The target is a cyclophilin-like domain-containing protein from an unclassified Anaerocolumna.

Target sequence: MTFKEALEDDLEVFFNLDEFAEIHIIDGVEMPIIMDEDALEELKVTQDVDYDGIYKSVLLFYAKTSDIGSKPAINALMEIDDNMYKVIGASSNGDVLKIIVGWYED

Starting nanobody, numbered sequentially along the chain: QVQLVESGGGLVQAGGSLRLSCAASGSTFSIYNIGWYRQAPGKQRDFLAVISRRGVTAYADSVKGRFTISRDNAKNTAYLQMNSLKVEDTAVYYCAATETLSSPFAYWGQGTQVTVSS

Modelled complex:
């Protein structure tokens, strides 16, 4: 068992706990995701320079790679619940994706 | 695989309206998300609007309030209602379809010309 495999097992537990994950609809598919409001609040502070043309609605969340399929491309569209977003950031440790989305007006 | 055919383009005065249709065949329309794009000569293809298979819509700022995307799954057709047209809206308009929004749109129509005269 590698260190990465041990972390994967722990993350599956976190995605099953109600206090961390909630069911959302991503591109029409229900899956547990973990919203990170602290990281989102930090992102809002660092992104304040150009308010015009800056993202109006921003979400930061974690999802299992197995549920999403693969790391989404930057600028790809993503439907989350009843709203449309654009992927503005995505990173992966192999088993978990950290995804940042927003709706950005130019 | 789905096949898409646009119609409804033509010549229109500035300030006028057109309704474009995107007729689908060869596959179940209701599983597709539908987008509208346009391309003017010498320019890159621009996103205009999207409607998901669940009916969620979004618009580029340049057309918000003037253009409306809709779909009728019973008729296997998507529409783009274009109001308050400007000369800058002159382009070839394309509809596109994908099963998965996070992937590039895989299926494209042949395009329909819209020309807005002043």
């Amino acid at each position: 068992m590698t260190f990465k495999e041990a972390l994967e097992d722990d993350l599956e537990v976190f995605f099953n706990l109600d206090e961390f994950a909630e069911i959302h609809i991503i591109d029409g598919v229900e899956m547990p995701i973990i919203m990170d409001e602290d990281a989102l609040e930090e992102l809002k502070v660092t992104q304040d320079v150009d308010y015009d043309g800056i993202y109006k609605s921003v979400l930061l969340f974690y999802a299992k790679t197995s549920d999403i399929g693969s790391k989404p491309a930057i600028n790809a569209l993503m439907e989350i619940d009843d709203n449309m977003y654009k992927v503005i950031g995505a990173s992966s440790n192999g088993d978990v994706l950290k995804i940042i989305v927003g709706w950005y007006e130019d | 695989q789905v096949q898409l055919v646009e119609s409804g383009g033509g010549l229109v005065q500035a300030g006028g309206s057109l309704r474009l249709s995107c007729a689908a065949s060869g596959s179940t329309f209701s599983i597709y998300n539908i987008g509208w794009y346009r391309q003017a000569p010498g320019k890159q293809r621009d996103f205009l609007a999207v409607i998901s298979r669940r009916g969620v819509t979004a618009y580029a700022d340049s057309v918000k309030g003037r253009f409306t995307i809709s779909r009728d799954n019973a008729k296997n057709t998507a529409y783009l209602q274009m109001n308050s047209l400007k000369v800058e809206d002159t382009a070839v308009y394309y509809c596109a379809a994908t099963e998965t929004l996070s992937s590039p749109f895989a299926y494209w129509g042949q395009g329909t010309q819209v020309t807005v005269s002043s």

All structures and effects on binding described here are computed predictions, not measurements.

## Round 1: Ser52, Arg54, Val56 and Thr57

Together, the CDR2 mutations Ser52→Thr, Arg54→Gln, Val56→Met and Thr57→Ile are predicted to diminish binding sharply. In the starting binder, Ser52 hydrogen-bonds to target Glu79, Arg54 forms salt bridges with target Glu79 and Asp82, and Val56 rests against the same patch. The variant has no reliable bound structure. Losing a positive charge beside these acids is a plausible cause, but it is not tested alone.

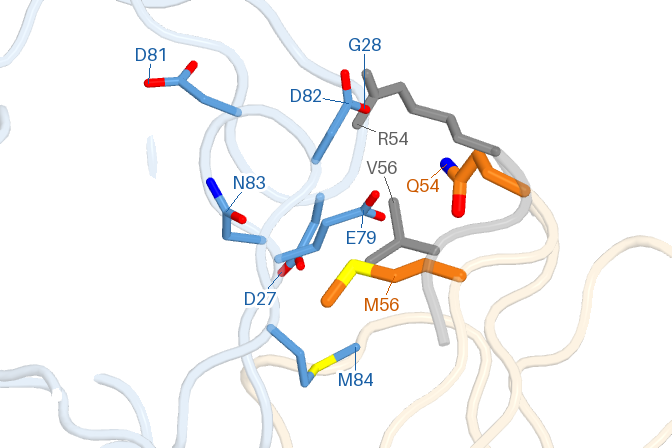
Binder Val56→Met and Arg54→Gln near target Glu79, Asp82 and Met84, with old side chains gray, new ones orange and target residues blue. In every panel, a dashed line is a polar contact in that particular model; the text goes by what most predictions agree on, which may be fewer bonds.

## Round 2: Ile34, Val56, Glu99 and Phe105

Predicted binding falls steeply with Ile34→Met, Val56→Ile, Glu99→Tyr and Phe105→Pro. Binder Ile34 and Glu99 have no consistent target contact, whereas Val56 lies in the interface and Phe105 leans on target Leu77. Proline removes that aromatic ring and may distort CDR3, though without a dependable model of the complex any of the mutations could be responsible.

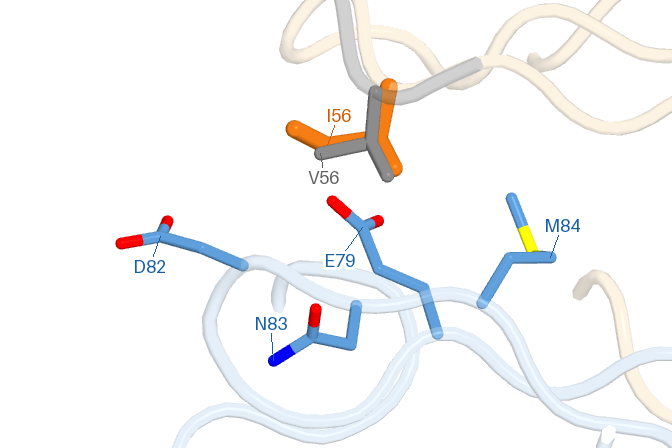
Binder Val56→Ile beside target Glu79, Asp82, Asn83 and Met84.

## Round 3: Val50, Tyr59, Leu101 and Phe105

Combining Val50→Arg, Tyr59→Asn, Leu101→Ile and Phe105→Val is expected to diminish binding greatly. Binder Val50 and Leu101 originally cover target Leu77 and Met84, with Phe105 also against that leucine. The variant's placement is uncertain, but adding a charge and removing a ring probably suit this hydrophobic cluster poorly.

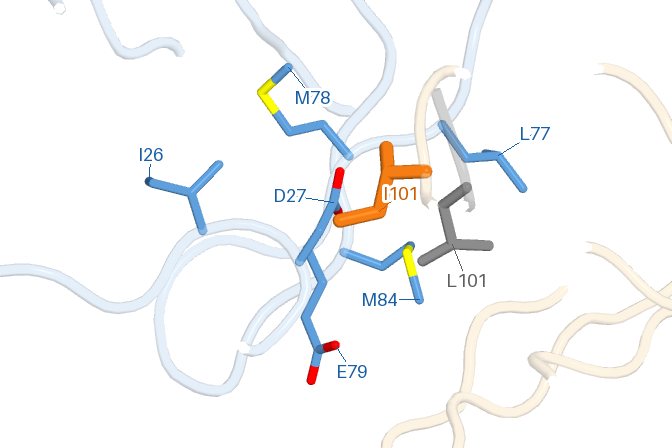
Binder Leu101→Ile, overlaid on the earlier pose, near target Leu77 and Met84.

## Round 4: Val50, Ser52, Leu101 and Phe105

Val50→Tyr, Ser52→His, Leu101→Trp and Phe105→Tyr bring a large predicted loss of binding. Every replacement is bigger, and no convincing complex emerges. Crowding over target Leu77 and Met84 may contribute, as may replacing the serine that bonds to target Glu79.

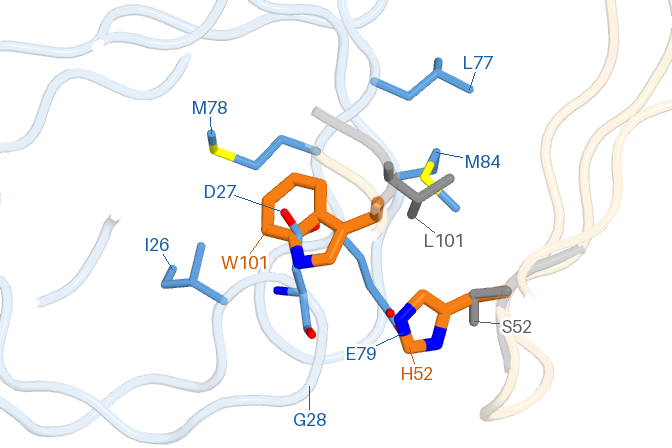
Binder Leu101→Trp and Ser52→His, superposed on the earlier pose, with target Leu77, Glu79 and Met84.

## Round 5: Ser102

Ser102→Leu alone is predicted to diminish binding, so the starting nanobody remains the best design so far. The serine's backbone hydrogen-bonds to the backbone of target Leu77, which sits in a strand. Leucine instead contacts target Met78, and that nonpolar contact apparently does not repay the lost pairing.

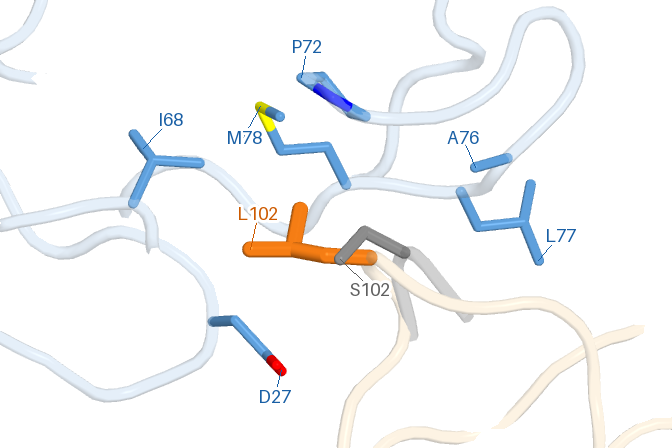
Binder Ser102→Leu near target Ala76, Leu77 and Met78.

## Round 6: Ala58

Ala58→Gly in CDR2 is predicted to boost binding and is carried forward. Alanine presses against target Met84 and Trp103, while glycine only grazes them. Reduced contact does not itself explain the gain; removing the methyl group may relieve crowding or let the backbone settle more comfortably.

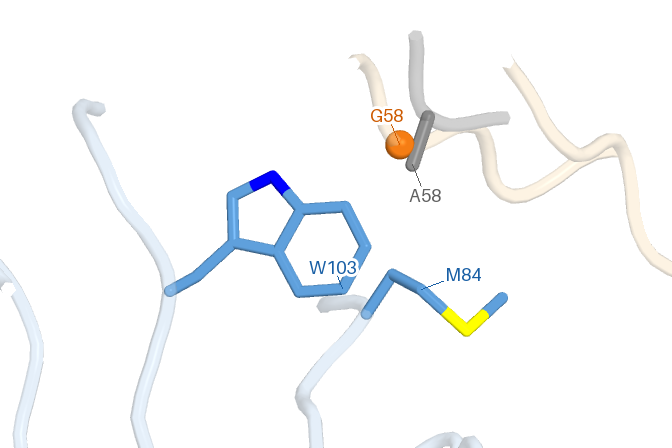
Binder Ala58→Gly beside target Met84 and Trp103.

## Round 7: Arg53, Val56, Tyr59 and Phe105

Added to the Gly58 design, Arg53→Asn, Val56→Thr, Tyr59→Phe and Phe105→Trp boost predicted binding, and all join the best design so far. Threonine has nearly valine's shape, keeping the packing against target Glu79, Asp82, Asn83 and Met84 while adding a hydrogen bond to Glu79.

The other mutated sites lose contact. Binder residue 53 gives up a faint touch on target Asp27, residue 59 loses a backbone hydrogen bond to target Trp103, and Trp105 only brushes target Leu77. Elsewhere, binder Phe47 gains contact with target Leu77, and binder Thr100 and Ser102 engage target Asp27. The new hydroxyl and these shifts could both help, but no single mutation can be credited.

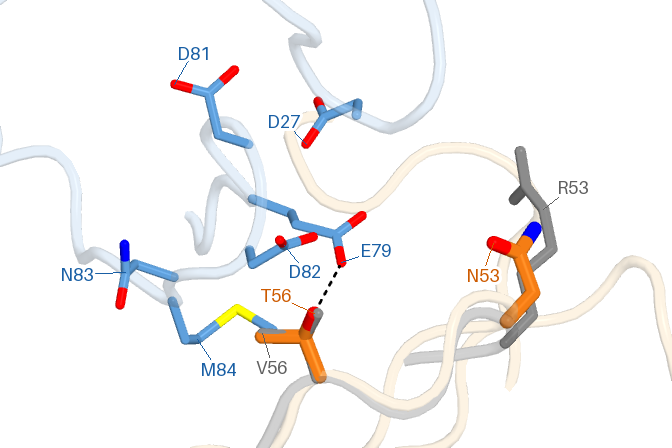
Binder Val56→Thr and Arg53→Asn with target Asp27, Glu79, Asp82 and Met84.

## Round 8: Phe59

Phe59→Leu leaves predicted binding essentially unchanged, and phenylalanine stays. Either residue only skims target Trp103, suggesting that the binder's ring adds little here.

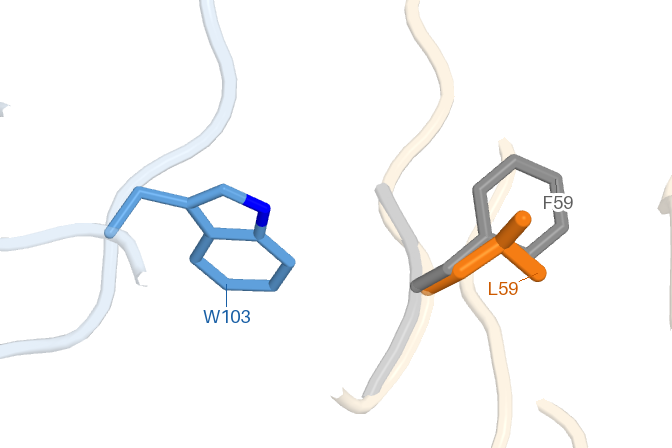
Binder Phe59→Leu beside target Trp103.

## Round 9: Ser52, Arg54, Gly58 and Thr100

With Ser52→Pro, Arg54→Ser, Gly58→Ser and Thr100→Ile, computed binding is severely diminished. The binder loses both the hydroxyl that bonds to target Glu79 from position 52 and the charge that pairs with target Glu79 and Asp82. This may be why it cannot be placed reliably, although a side chain at position 58 could also interfere.

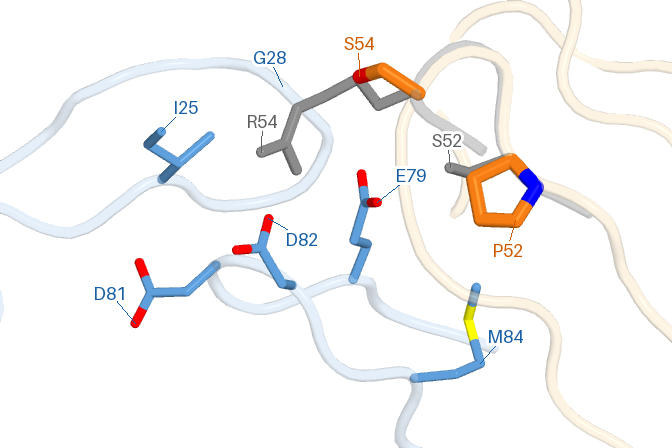
Binder Arg54→Ser and Ser52→Pro, overlaid on the earlier pose, near target Glu79, Asp81 and Asp82.

## Round 10: Thr100

On its own, Thr100→Ile makes no appreciable difference to predicted binding and is not kept. Both β-branched side chains rest against target Asp27, so the hydroxyl seems dispensable. This points to the other mutations as the likelier source of the loss in round 9.

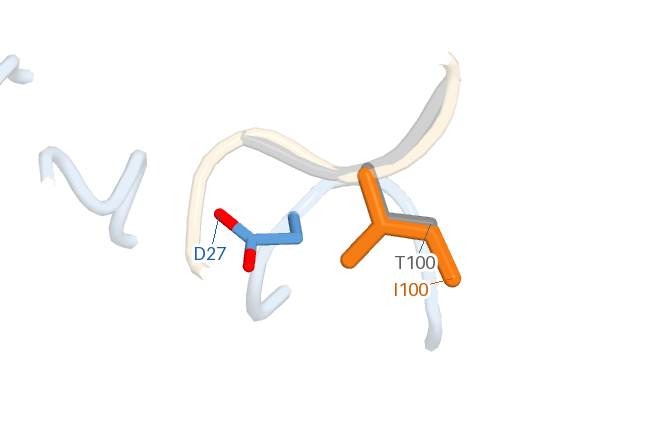
Binder Thr100→Ile next to target Asp27.

## Round 11: Ser52, Thr56, Gly58 and Leu101

The set Ser52→Lys, Thr56→Ser, Gly58→Tyr and Leu101→Glu is predicted to diminish binding drastically. No trustworthy complex is available to show why. Glutamate puts a charge where leucine covers target Leu77 and Met84, and tyrosine adds bulk where glycine is favored. Any attraction between the new lysine and target Glu79 appears insufficient to compensate.

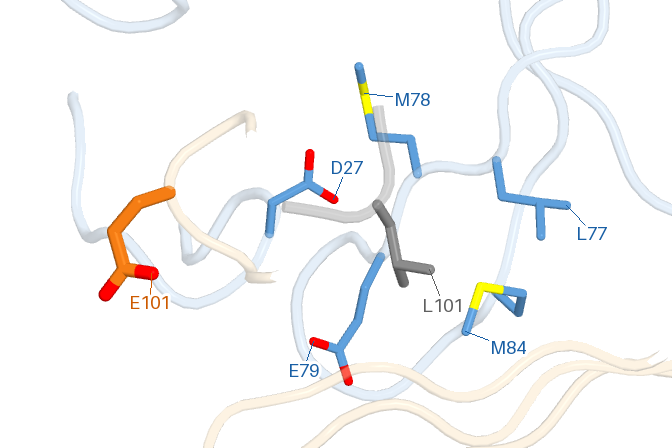
Binder Leu101→Glu, placed on the earlier pose, near target Leu77, Glu79 and Met84.

## Round 12: Arg54, Thr56, Gly58 and Ser102

Modelled binding drops far below that of the best design so far with Arg54→Asn, Thr56→Ser, Gly58→Leu and Ser102→Asn. The bound arrangement is unresolved. Short, neutral asparagine cannot reproduce arginine's salt bridges to target Glu79 and Asp82, and leucine may crowd target Met84 and Trp103, but these effects cannot be separated.

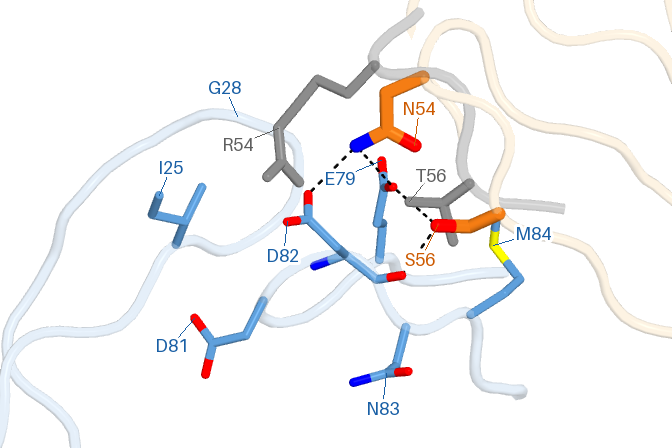
Binder Thr56→Ser and Arg54→Asn with target Glu79, Asp81, Asp82 and Asn83.

## Round 13: Gly58

Gly58→Arg by itself is predicted to diminish binding greatly. Arginine lies against target Met84 and Trp103 and hydrogen-bonds to the Met84 backbone, yet binder Arg54 loses its hydrogen bond to the backbone of target Asp81. The bulk may shift CDR2 out of position. As in round 6, more local contact accompanies weaker predicted binding.

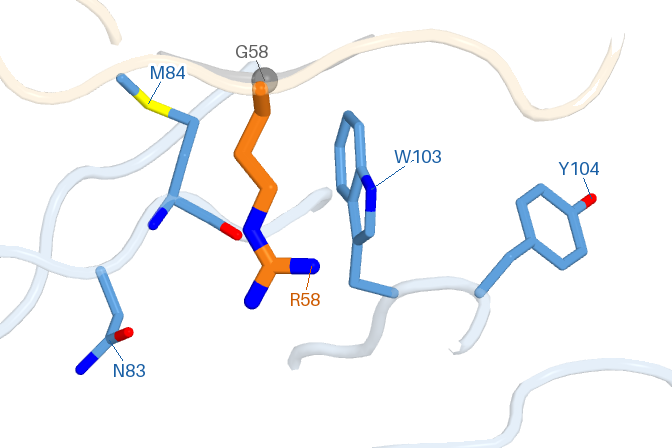
Binder Gly58→Arg among target Asn83, Met84, Trp103 and Tyr104.

## Round 14: Ser102

Ser102→Ala diminishes predicted binding. In the best design so far, serine hydrogen-bonds to target Asp27 and pairs with the backbone of target Leu77. Alanine makes only glancing contact, and neighboring binder Thr100 also leaves target Asp27. Since both alanine and leucine fare worse, serine's hydroxyl may help hold CDR3 in position for backbone pairing.

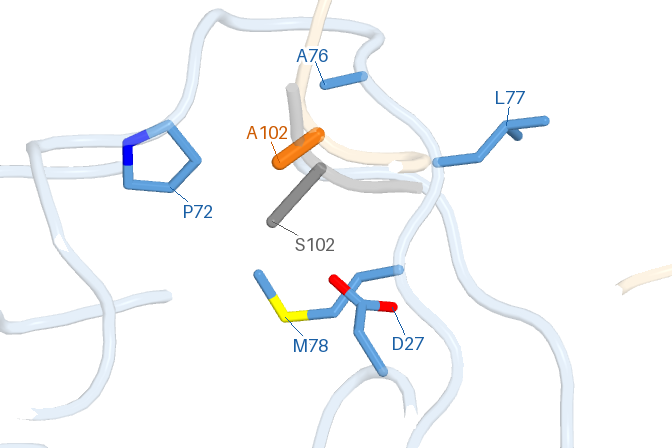
Binder Ser102→Ala near target Asp27, Ala76 and Leu77.

## Round 15: Thr100

Binding is expected to diminish with Thr100→Tyr. Threonine sits against target Asp27, whereas tyrosine finds no lasting partner. Given that isoleucine is tolerated, a compact branched shape seems to fit better than a long aromatic one.

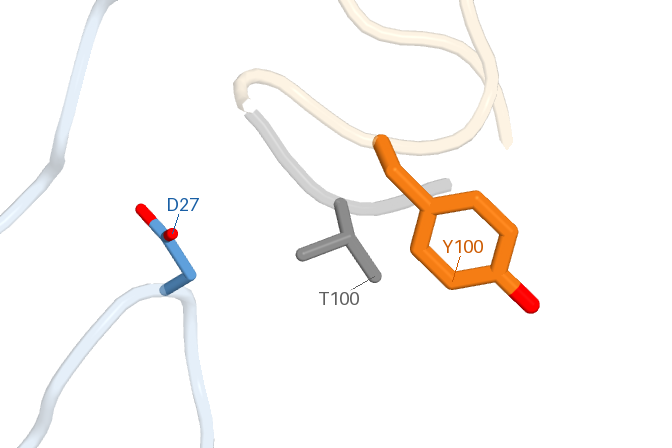
Binder Thr100→Tyr with target Asp27.

## Round 16: Ser52, Gly58, Phe59 and Ser102

Ser52→Leu, Gly58→Arg, Phe59→Gln and Ser102→Ala together produce a steep predicted decline in binding. The variant has no well-defined placement on the target. Arg58 and Ala102 are each unfavorable alone, and Leu52 additionally removes a hydroxyl that bonds to target Glu79.

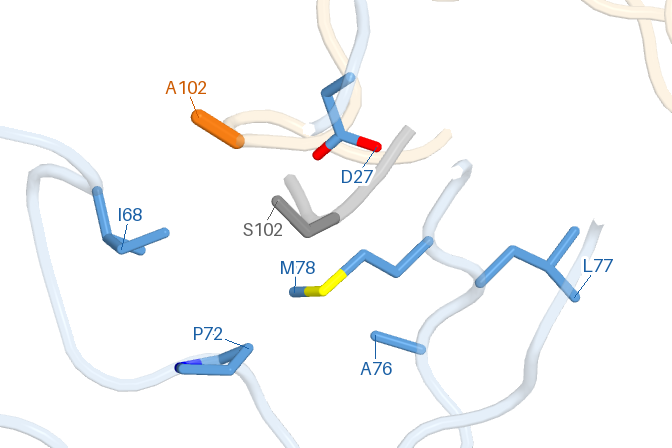
Binder Ser102→Ala, superposed on the earlier pose, near target Asp27, Ala76 and Leu77.

## The final design and what the target wants

The best design overall comes from round 7 and carries Arg53→Asn, Val56→Thr, Ala58→Gly, Tyr59→Phe and Phe105→Trp. It is predicted to bind far better than the start, with a confidently modelled interface.

Final sequence: QVQLVESGGGLVQAGGSLRLSCAASGSTFSIYNIGWYRQAPGKQRDFLAVISNRGTTGFADSVKGRFTISRDNAKNTAYLQMNSLKVEDTAVYYCAATETLSSPWAYWGQGTQVTVSS

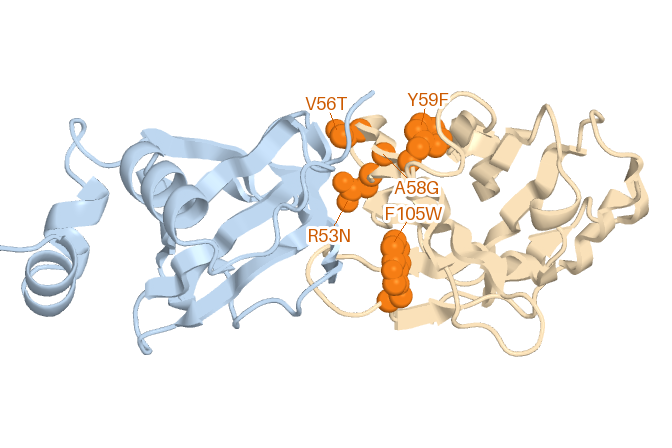
The final complex, with the target pale blue, the binder pale orange and side chains that differ from the start as orange spheres.

The predictions favor a hydrophobic center bordered by polar contacts. Binder Val50 and Leu101 cover target Leu77 and Met84, while framework Phe47 meets target Leu77 and Trp103. Framework Asp61 and Lys64 extend the interface along the target's C-terminal tail. At the acidic patch around target Glu79 and Asp82, the favored binder offers positively charged Arg54 and the small hydroxyl residues Ser52 and Thr56. These preferences rest on modelled contacts and combined mutations.

Single mutations give firmer guidance: the predictions favor glycine at binder position 58, serine at 102, and threonine or isoleucine at 100, while position 59 accepts phenylalanine or leucine. They argue against bulk at 58, nonpolar replacements at 102 and tyrosine at 100. More tentatively, they disfavor removing the charge of Arg54 or putting charged or large aromatic side chains at 50 and 101.